# Substitutions in a minibinder against ribonuclease VapC

The target was ribonuclease VapC.

Target sequence: MKKLIDTSALVENLRRGVLEEGALSVITLIEVLRGVSEGKRESVKSLLEESYAILGIDNRVVLAYCELYSELRKRGELVPDADLLVAATALAHGLTLVTKDRHFERLEKYGLKLELRS

Starting binder: NDGLTPEERRRADREIVRFLALLYRLAALFGFEAAMRRLAGDVIALAQRRDPALLERFEREVAKGEQ

This is the structural model for those sequences.
């Protein structure tokens, strides 16, 4: 397991019918589920849990988040918490973040490994 | 060649089909019909290359979501 796939990359992969092995942050799970109808949420959740490793906000992610937040605050570069938690998950687990979102590029200088999709 | 025994290869192929079926069911729930066709096409191609029984396995895996 080498990749953390964010919401933007996951939905694009699904739309294209592309199999990509990896993990999802629990933040990505939430973002997908809040975007589906109530009648489909349990089915989508179950299928995502069968298809991907779901990574929660454990102690390592908490510490990575706080370190990243402190550095960004010092530079006036804060990002939304959802993005920061996803990046912290990738950092804590040593994973490459796969995303279509260029906003993550500023986090590479803090050690984030990034695979940016167009 | 991947260094797998014939039985390990067959197990790996069945796992690929299982994951393709999970993606097919996800695509169906999202209404991504082009993705459904591509995934089914990928299984057909795999079954032609390896073992026709893989298509039957795909159909069984997809049918699990109907229960």
């Amino acid at each position: 397991m080498k990749k953390l796939i964010d919401t933007s990359a996951l939905v694009e992969n699904l739309r294209r019918g592309v199999l990509e092995e990896g993990a999802l942050s629990v933040i990505t799970l939430i973002e997908v589920l809040r975007g589906v109808s109530e009648g489909k949420r349990e089915s989508v959740k179950s299928l995502l849990e069968e298809s991907y490793a779901i990574l929660g906000i454990d102690n390592r992610v908490v510490l990575a988040y706080c370190e990243l937040y402190s550095e960004l605050r010092k530079r006036g570069e804060l990002v939304p918490d959802a993005d920061l938690l996803v990046a912290a998950t990738a950092l804590a687990h040593g994973l490459t973040l796969v995303t279509k979102d260029r906003h993550f590029e500023r986090l590479e200088k803090y050690g984030l490994k990034l695979e940016l999709r167009s | 060649n991947d260094g797998l025994t014939p039985e390990e290869r067959r197990r790996a192929d069945r796992e690929i089909v299982r994951f393709l079926a999970l993606l097919y069911r996800l695509a169906a729930l999202f209404g991504f019909e082009a993705a459904m066709r591509r995934l089914a096409g990928d299984v057909i191609a795999l079954a032609q290359r390896r073992d026709p029984a893989l298509l039957e396995r795909f159909e069984r895996e997809v049918a699990k979501g109907e229960q």

All structures and binding effects below are a prediction model's presumably reasonable guesses, not measurements.

## Leu20 to Ala

Computationally, the binder carrying Leu20 to Ala bound far more favorably than the starting design. Position 20, in the binder's first helix, touched target Leu19 with either side chain. Elsewhere, binder Phe19 gained contact with target Glu21 and binder Leu39 with target Leu19, while binder Phe30 lost target Leu14.

Alanine is small and favors helices, so it may have let its neighbors settle closer around target Leu19. This variant became the parent sequence.

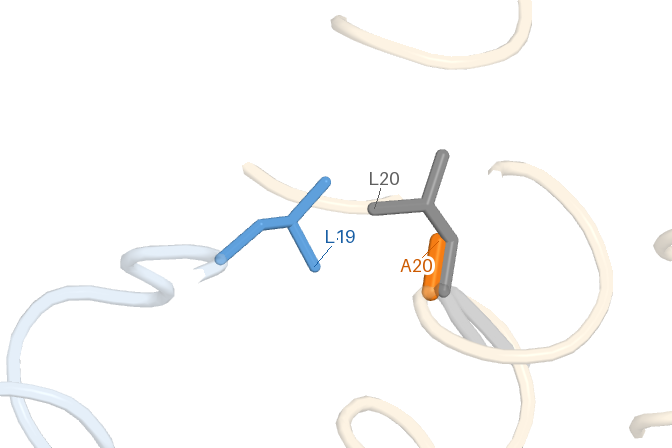
Leu20 to Ala beside target Leu19, with the old side chain gray, the new one orange and the target residue blue. In every panel, a dashed line is a polar contact in that particular model; the text follows the consensus of the predictions, so the two can differ.

## Leu23 to Pro and Ala35 to Val

Leu23 to Pro with Ala35 to Val yielded a binder predicted to grip far less firmly than the parent sequence. Pro23 kept target Leu19 and added Gly17, while Val35, in the second helix, rested against target Arg15, which alanine had only grazed. Binder Arg18 lost its salt bridge to target Glu50, and binder Phe19 lost target Glu20 and Glu21.

Proline lacks the amide hydrogen a helix needs and may have distorted the first helix, but crowding by valine could also have contributed.

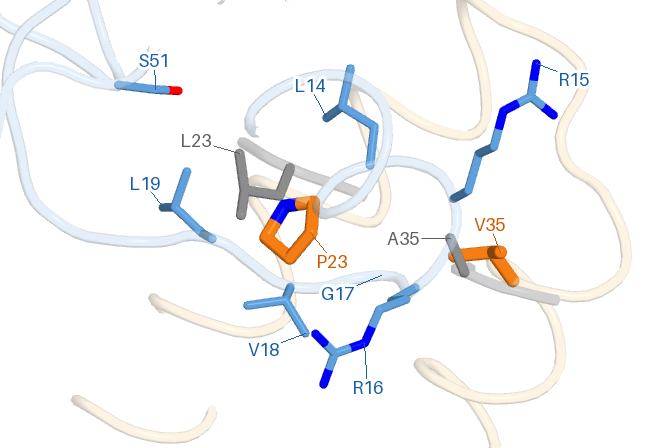
Leu23 to Pro and Ala35 to Val, with target residues including Arg15, Gly17 and Leu19.

## Phe32 to Tyr

The Phe32 to Tyr variant lost a great deal of predicted affinity. Phe32, in the loop between the binder's helices, had lain against target Leu14 and Arg15. The tyrosine variant could not be placed reliably on the target. Perhaps the site had no room or hydrogen-bond partner for the added hydroxyl.

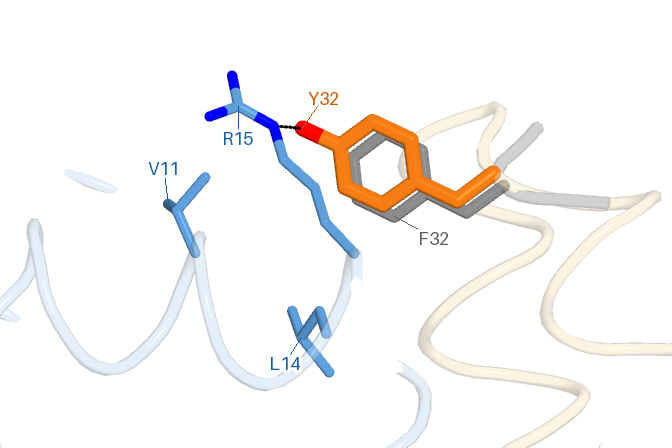
Phe32 to Tyr near target Val11, Leu14 and Arg15.

## Leu26 to Ile

When Leu26 to Ile was introduced, modelled binding weakened sharply. Leu26 had reached from the first helix into a hydrophobic patch of target Leu14, Val44, Leu47 and Leu48. Isoleucine kept the leucines but lost Val44. It is as large as leucine but branches closer to the backbone, a shape that may have fitted poorly among the surrounding side chains of this parent sequence.

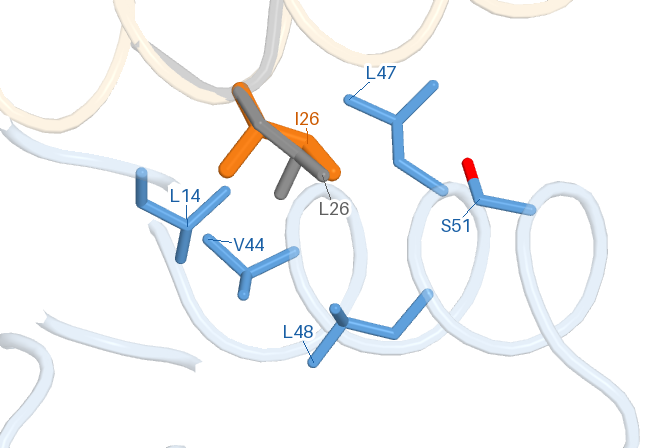
Leu26 to Ile among target Leu14, Val44, Leu47 and Leu48.

## Ala35 to Asp

Ala35 to Asp seemed to diminish computed affinity greatly. Alanine had sat just at the edge of contact with target Leu14 through Gly17, and no dependable complex emerged with aspartate. Target Arg15 and Arg16 might look inviting for an acid, but a close approach could strip water from the carboxylate without offering the geometry for a salt bridge.

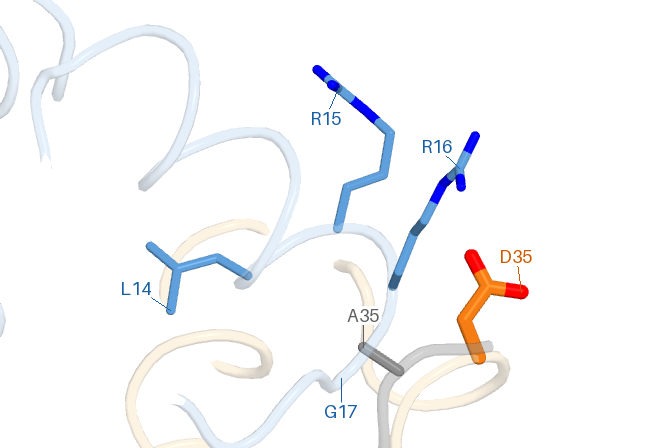
Ala35 to Asp, laid onto the parent sequence's pose, near target Leu14, Arg15, Arg16 and Gly17.

## Phe19 to Val and Leu23 to Val

Computationally, the binder carrying Phe19 to Val and Leu23 to Val bound much less favorably than the parent sequence. Phe19 had spread from the first helix across target Leu19, Glu20, Glu21 and Ser51, whereas Val19 reached only Leu19. Val23 touched target Gly17 and Leu19. Despite some gains elsewhere, binder Ala20 and Leu39 lost target Leu19, and binder Leu26 lost target Val44.

Valine's short reach and modest helix propensity could both have mattered, though neither substitution was tested alone.

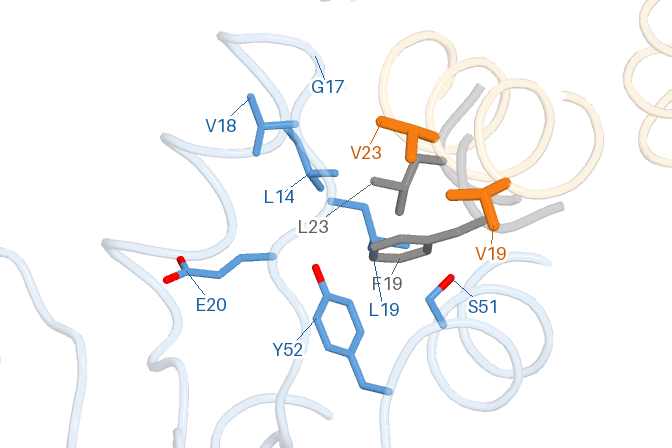
Phe19 to Val and Leu23 to Val, with target residues including Gly17, Leu19, Glu20 and Ser51.

## Leu23 to Ser and Ala35 to His

Leu23 to Ser with Ala35 to His yielded a binder expected to hold the target far less firmly. The old residues had lain against target Leu19 and near target Arg15, respectively, but the variant's placement was uncertain. Serine may have removed useful hydrophobic surface, histidine may have been too bulky, or both.

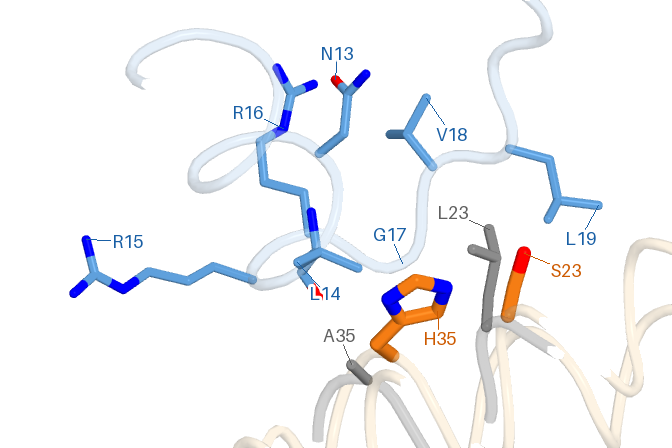
Leu23 to Ser and Ala35 to His along target Asn13 through Leu19.

## Leu26 to Tyr

The Leu26 to Tyr variant suffered a large loss of predicted affinity. No trustworthy arrangement replaced leucine's contacts with target Leu14, Val44, Leu47 and Leu48. A rigid ring with a polar tip was plausibly a poor match for this aliphatic patch.

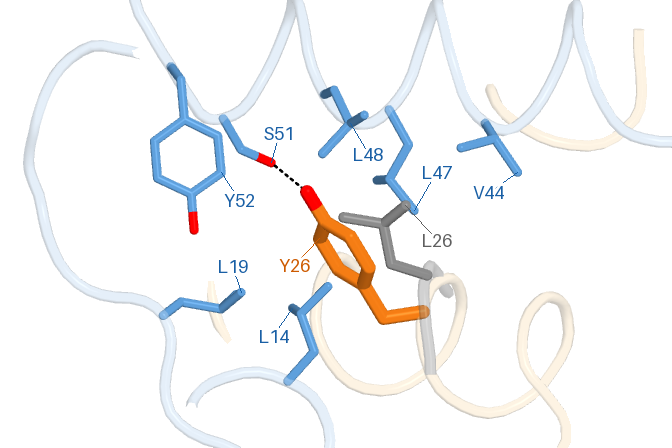
Leu26 to Tyr, with target residues including Leu14, Val44, Leu47 and Leu48.

## Leu26 to Met

With Leu26 to Met introduced, computed binding became much weaker. Methionine retained target Leu14, Leu47 and Leu48 but not Val44, and the salt bridge from binder Arg18 to target Glu50 disappeared. Hydrophobicity alone was apparently insufficient, perhaps because a flexible, unbranched chain costs more to hold in place.

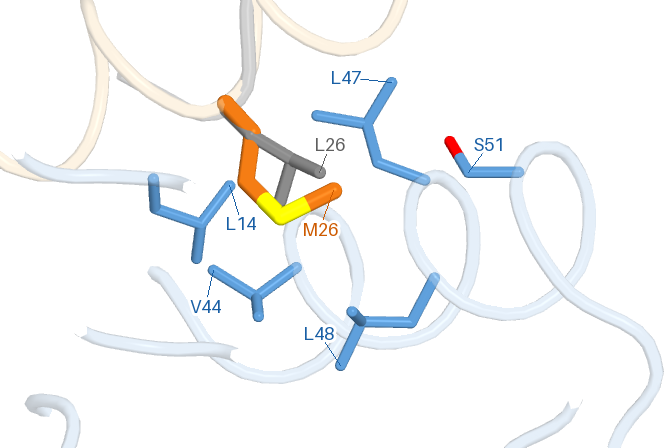
Leu26 to Met among target Leu14, Val44, Leu47 and Leu48.

## Leu26 to Lys

Leu26 to Lys seemed to cut predicted affinity severely. The binder had no well-defined position on the target, so its new contacts were unknown. Taking leucine's place would probably have buried a charge among the target's nonpolar side chains.

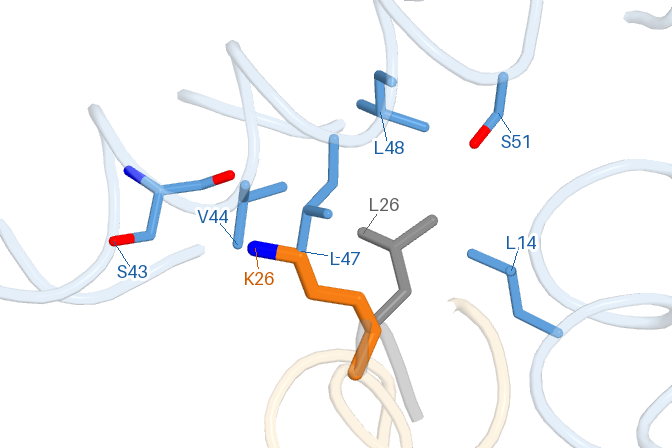
Lysine replacing Leu26, laid onto the parent sequence's pose, near target Leu14, Val44, Leu47 and Leu48.

## Phe32 to Trp

Computationally, the binder carrying Phe32 to Trp bound far less favorably than the parent sequence. Phenylalanine had met target Leu14 and Arg15, but this variant gave no credible complex. As with tyrosine, staying aromatic was not enough, suggesting that this loop position preferred the smaller, plain ring.

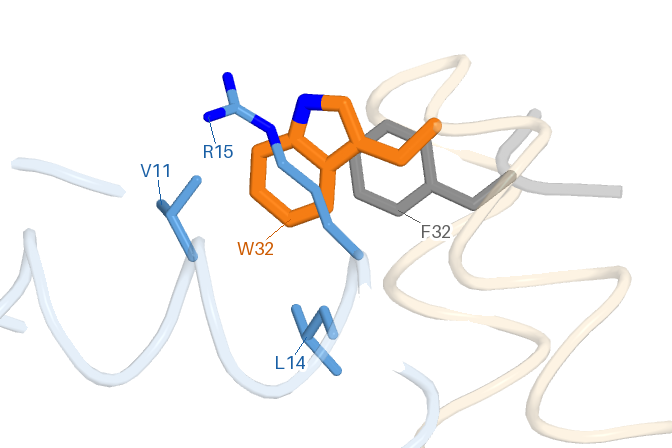
Phe32 to Trp near target Val11, Leu14 and Arg15.

## Arg38 to Phe

Arg38 to Phe yielded a binder with a much looser predicted grip. Arg38, in the second helix, had touched target Gly17, and the variant could not be positioned with confidence. A flexible, charged side chain may have suited the edge of this target loop better than a rigid hydrophobic ring.

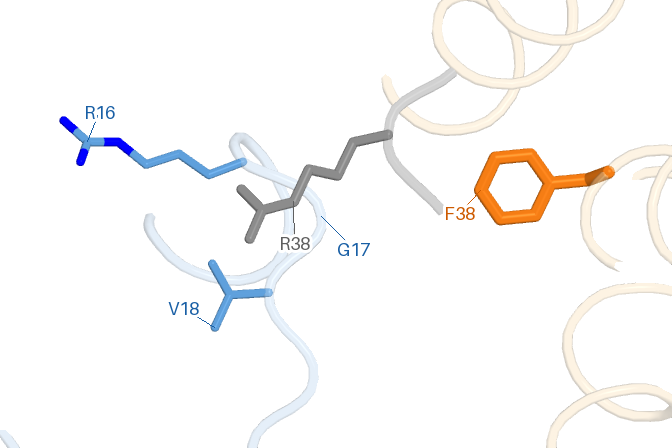
Arg38 to Phe, laid onto the parent sequence's pose, near target Arg16, Gly17 and Val18.

## Leu22 to Ile

The Leu22 to Ile variant lost much of its modelled affinity. This first-helix position kept its contact with target Glu50 and added Leu47, while binder Phe30 regained target Leu14. Those gains did not explain the result.

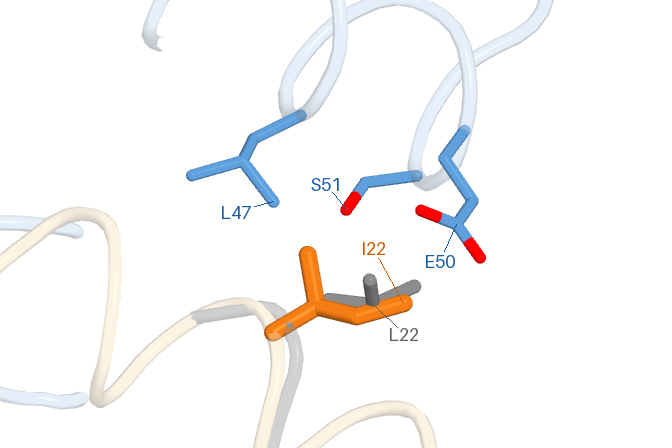
Leu22 to Ile beside target Leu47, Glu50 and Ser51.

## Arg25 to Asn and Leu39 to His

When Arg25 to Asn and Leu39 to His were introduced, predicted binding fell steeply. Arg25, in the first helix, had leaned on target Leu47, and Leu39, in the second, on target Gly17 and Leu19. The new binding geometry was unresolved. Either substitution could have removed nonpolar packing, since arginine's long stem also supplies it.

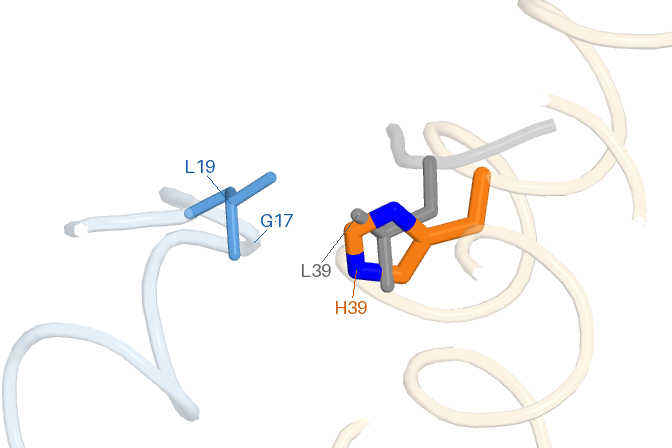
Leu39 to His beside target Gly17 and Leu19.

## Leu26 to Ile and Phe30 to Leu

Computationally, the binder carrying Leu26 to Ile and Phe30 to Leu bound far more favorably than the parent sequence. Ile26 touched target Leu14, Leu47 and Leu48, and Leu30 kept phenylalanine's contact with target Val36. Both positions gave up target Val44, while binder Ala35 came to rest against target Arg15.

Ile26 alone had been strongly unfavorable with the same target partners, so Leu30, one helical turn away, made the difference in that background. Removing the ring may have relieved crowding and let the second helix approach. Leu30 was not tested alone, leaving open whether isoleucine helped or was merely tolerated. This variant, retaining Ala20, became the parent sequence.

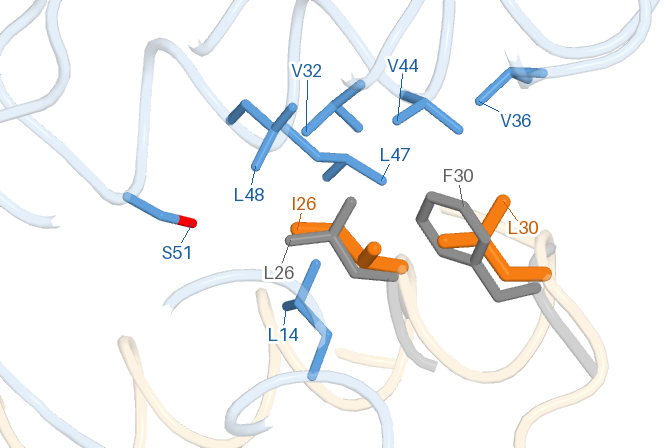
Leu26 to Ile and Phe30 to Leu, with target residues including Leu14, Val36, Val44, Leu47 and Leu48.

## Leu23 to Ile

Leu23 to Ile yielded a binder predicted to grip about as firmly as the new parent sequence. Isoleucine kept target Leu19 and added Leu14 and Tyr52, but binder Phe19 lost target Ser51 and binder Ala20 lost target Leu19. The packing seemed to have been redistributed without net benefit, and the substitution was not carried forward.

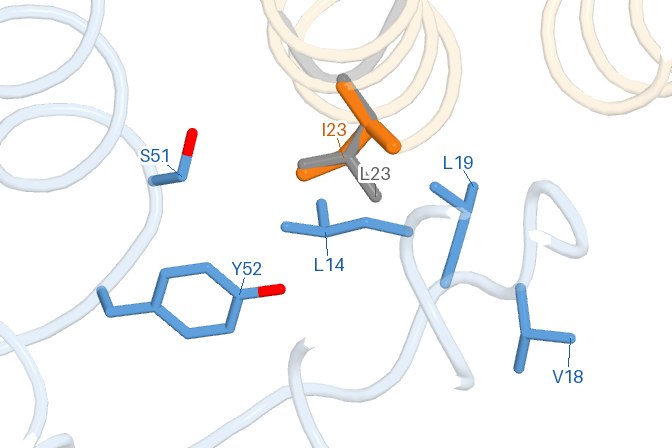
Leu23 to Ile, with target residues including Leu14, Leu19 and Tyr52.

## Ala35 to Gln

The Ala35 to Gln variant showed a large drop in computed affinity. Alanine had been nestled against target Arg15, and glutamine left the binder without a convincing placement. Since neutral glutamine and charged aspartate both fared badly, limited space was a plausible common cause.

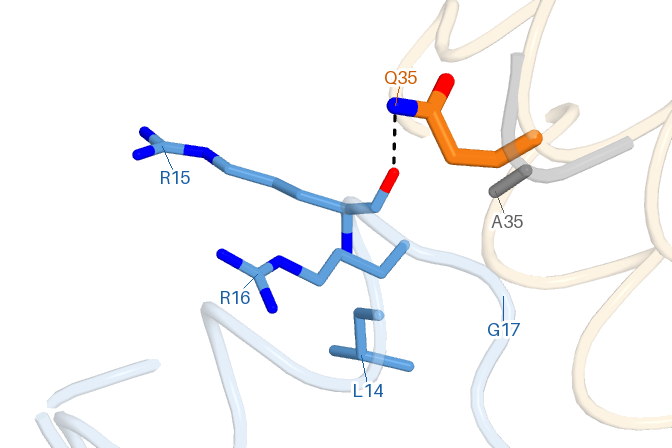
Ala35 to Gln near target Leu14, Arg15, Arg16 and Gly17.

## Ala35 to Tyr and Arg38 to Thr

Once Ala35 to Tyr and Arg38 to Thr were introduced, modelled binding weakened greatly. In the parent sequence, Ala35 met target Arg15, while Arg38 only skimmed target Arg16 through Val18. No reliable contacts could be read for the variant. Tyrosine's bulk fitted the crowding explanation, although threonine, a weaker helix former, may have shared responsibility.

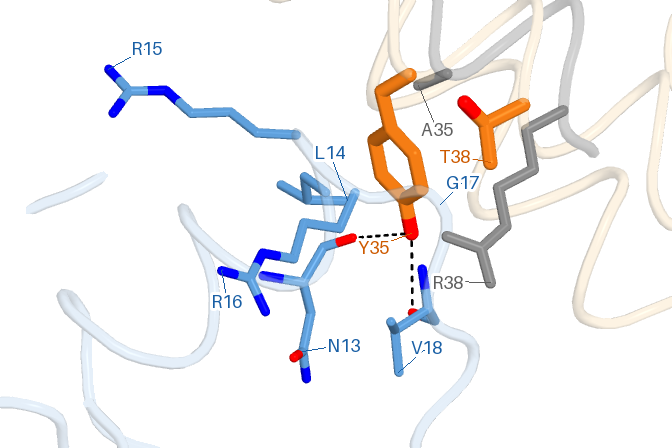
Ala35 to Tyr and Arg38 to Thr along target Asn13 through Val18.

## Leu29 to Trp and Phe32 to Trp

Leu29 to Trp with Phe32 to Trp seemed to diminish predicted affinity drastically. Trp29, in the first helix, preserved the backbone hydrogen bond to target Lys40 and the contacts with Ser43 and Val44, adding packing against Lys40. Trp32 still met target Leu14 and Arg15, but binder Ile26 lost target Leu14.

The large rings may have disturbed the central packing. Trp32 had already been unfavorable alone in an earlier parent sequence, so the effect of Trp29 remained unclear.

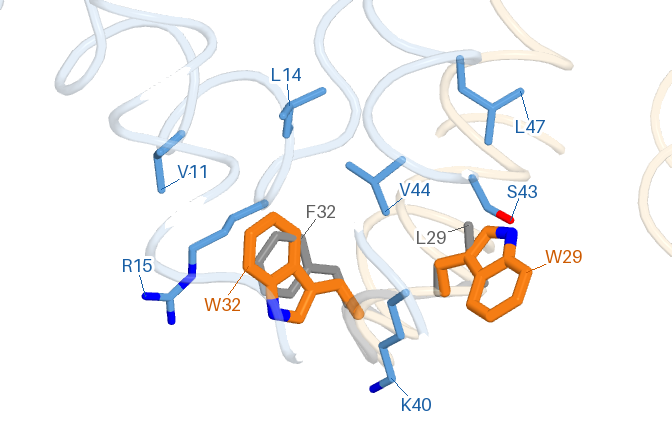
Leu29 to Trp and Phe32 to Trp, with target residues including Leu14, Arg15, Lys40, Ser43 and Val44.

## What the predictions favored

The best design combined Leu20 to Ala, Leu26 to Ile and Phe30 to Leu, and was predicted to bind far better than the start, with a confidently modelled interface.

Final binder: NDGLTPEERRRADREIVRFAALLYRIAALLGFEAAMRRLAGDVIALAQRRDPALLERFEREVAKGEQ

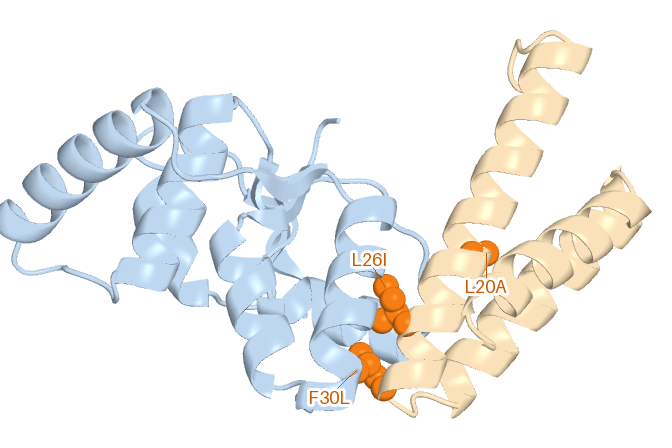
The final complex, with the target pale blue, the binder pale orange and the substituted Ala20, Ile26 and Leu30 side chains as orange spheres.

The predictions favored a closely fitted hydrophobic face on the binder's first helix. Aromatic Phe19 covered target Leu19 through Glu21, Ser51 and Tyr52, with small Ala20 and either leucine or isoleucine at 23 beside target Leu19. Aliphatic Ile26, paired with Leu30, met target Leu14, Leu47 and Leu48, while binder Leu29 covered target Ser43 and Val44. Binder Arg18 formed a salt bridge to target Glu50, with binder Leu22 and Arg25 packing nearby. Beyond that helix, the preference was for a plain ring at 32 and alanine at 35 against target Arg15, with Arg38 and Leu39 retained in the binder.

The predictions argued against anything tried that was larger than alanine at 35, larger rings at 32, phenylalanine at 38, isoleucine at 22, and tyrosine, lysine or methionine at 26. Even isoleucine at 26 was favored only alongside the smaller side chain at 30.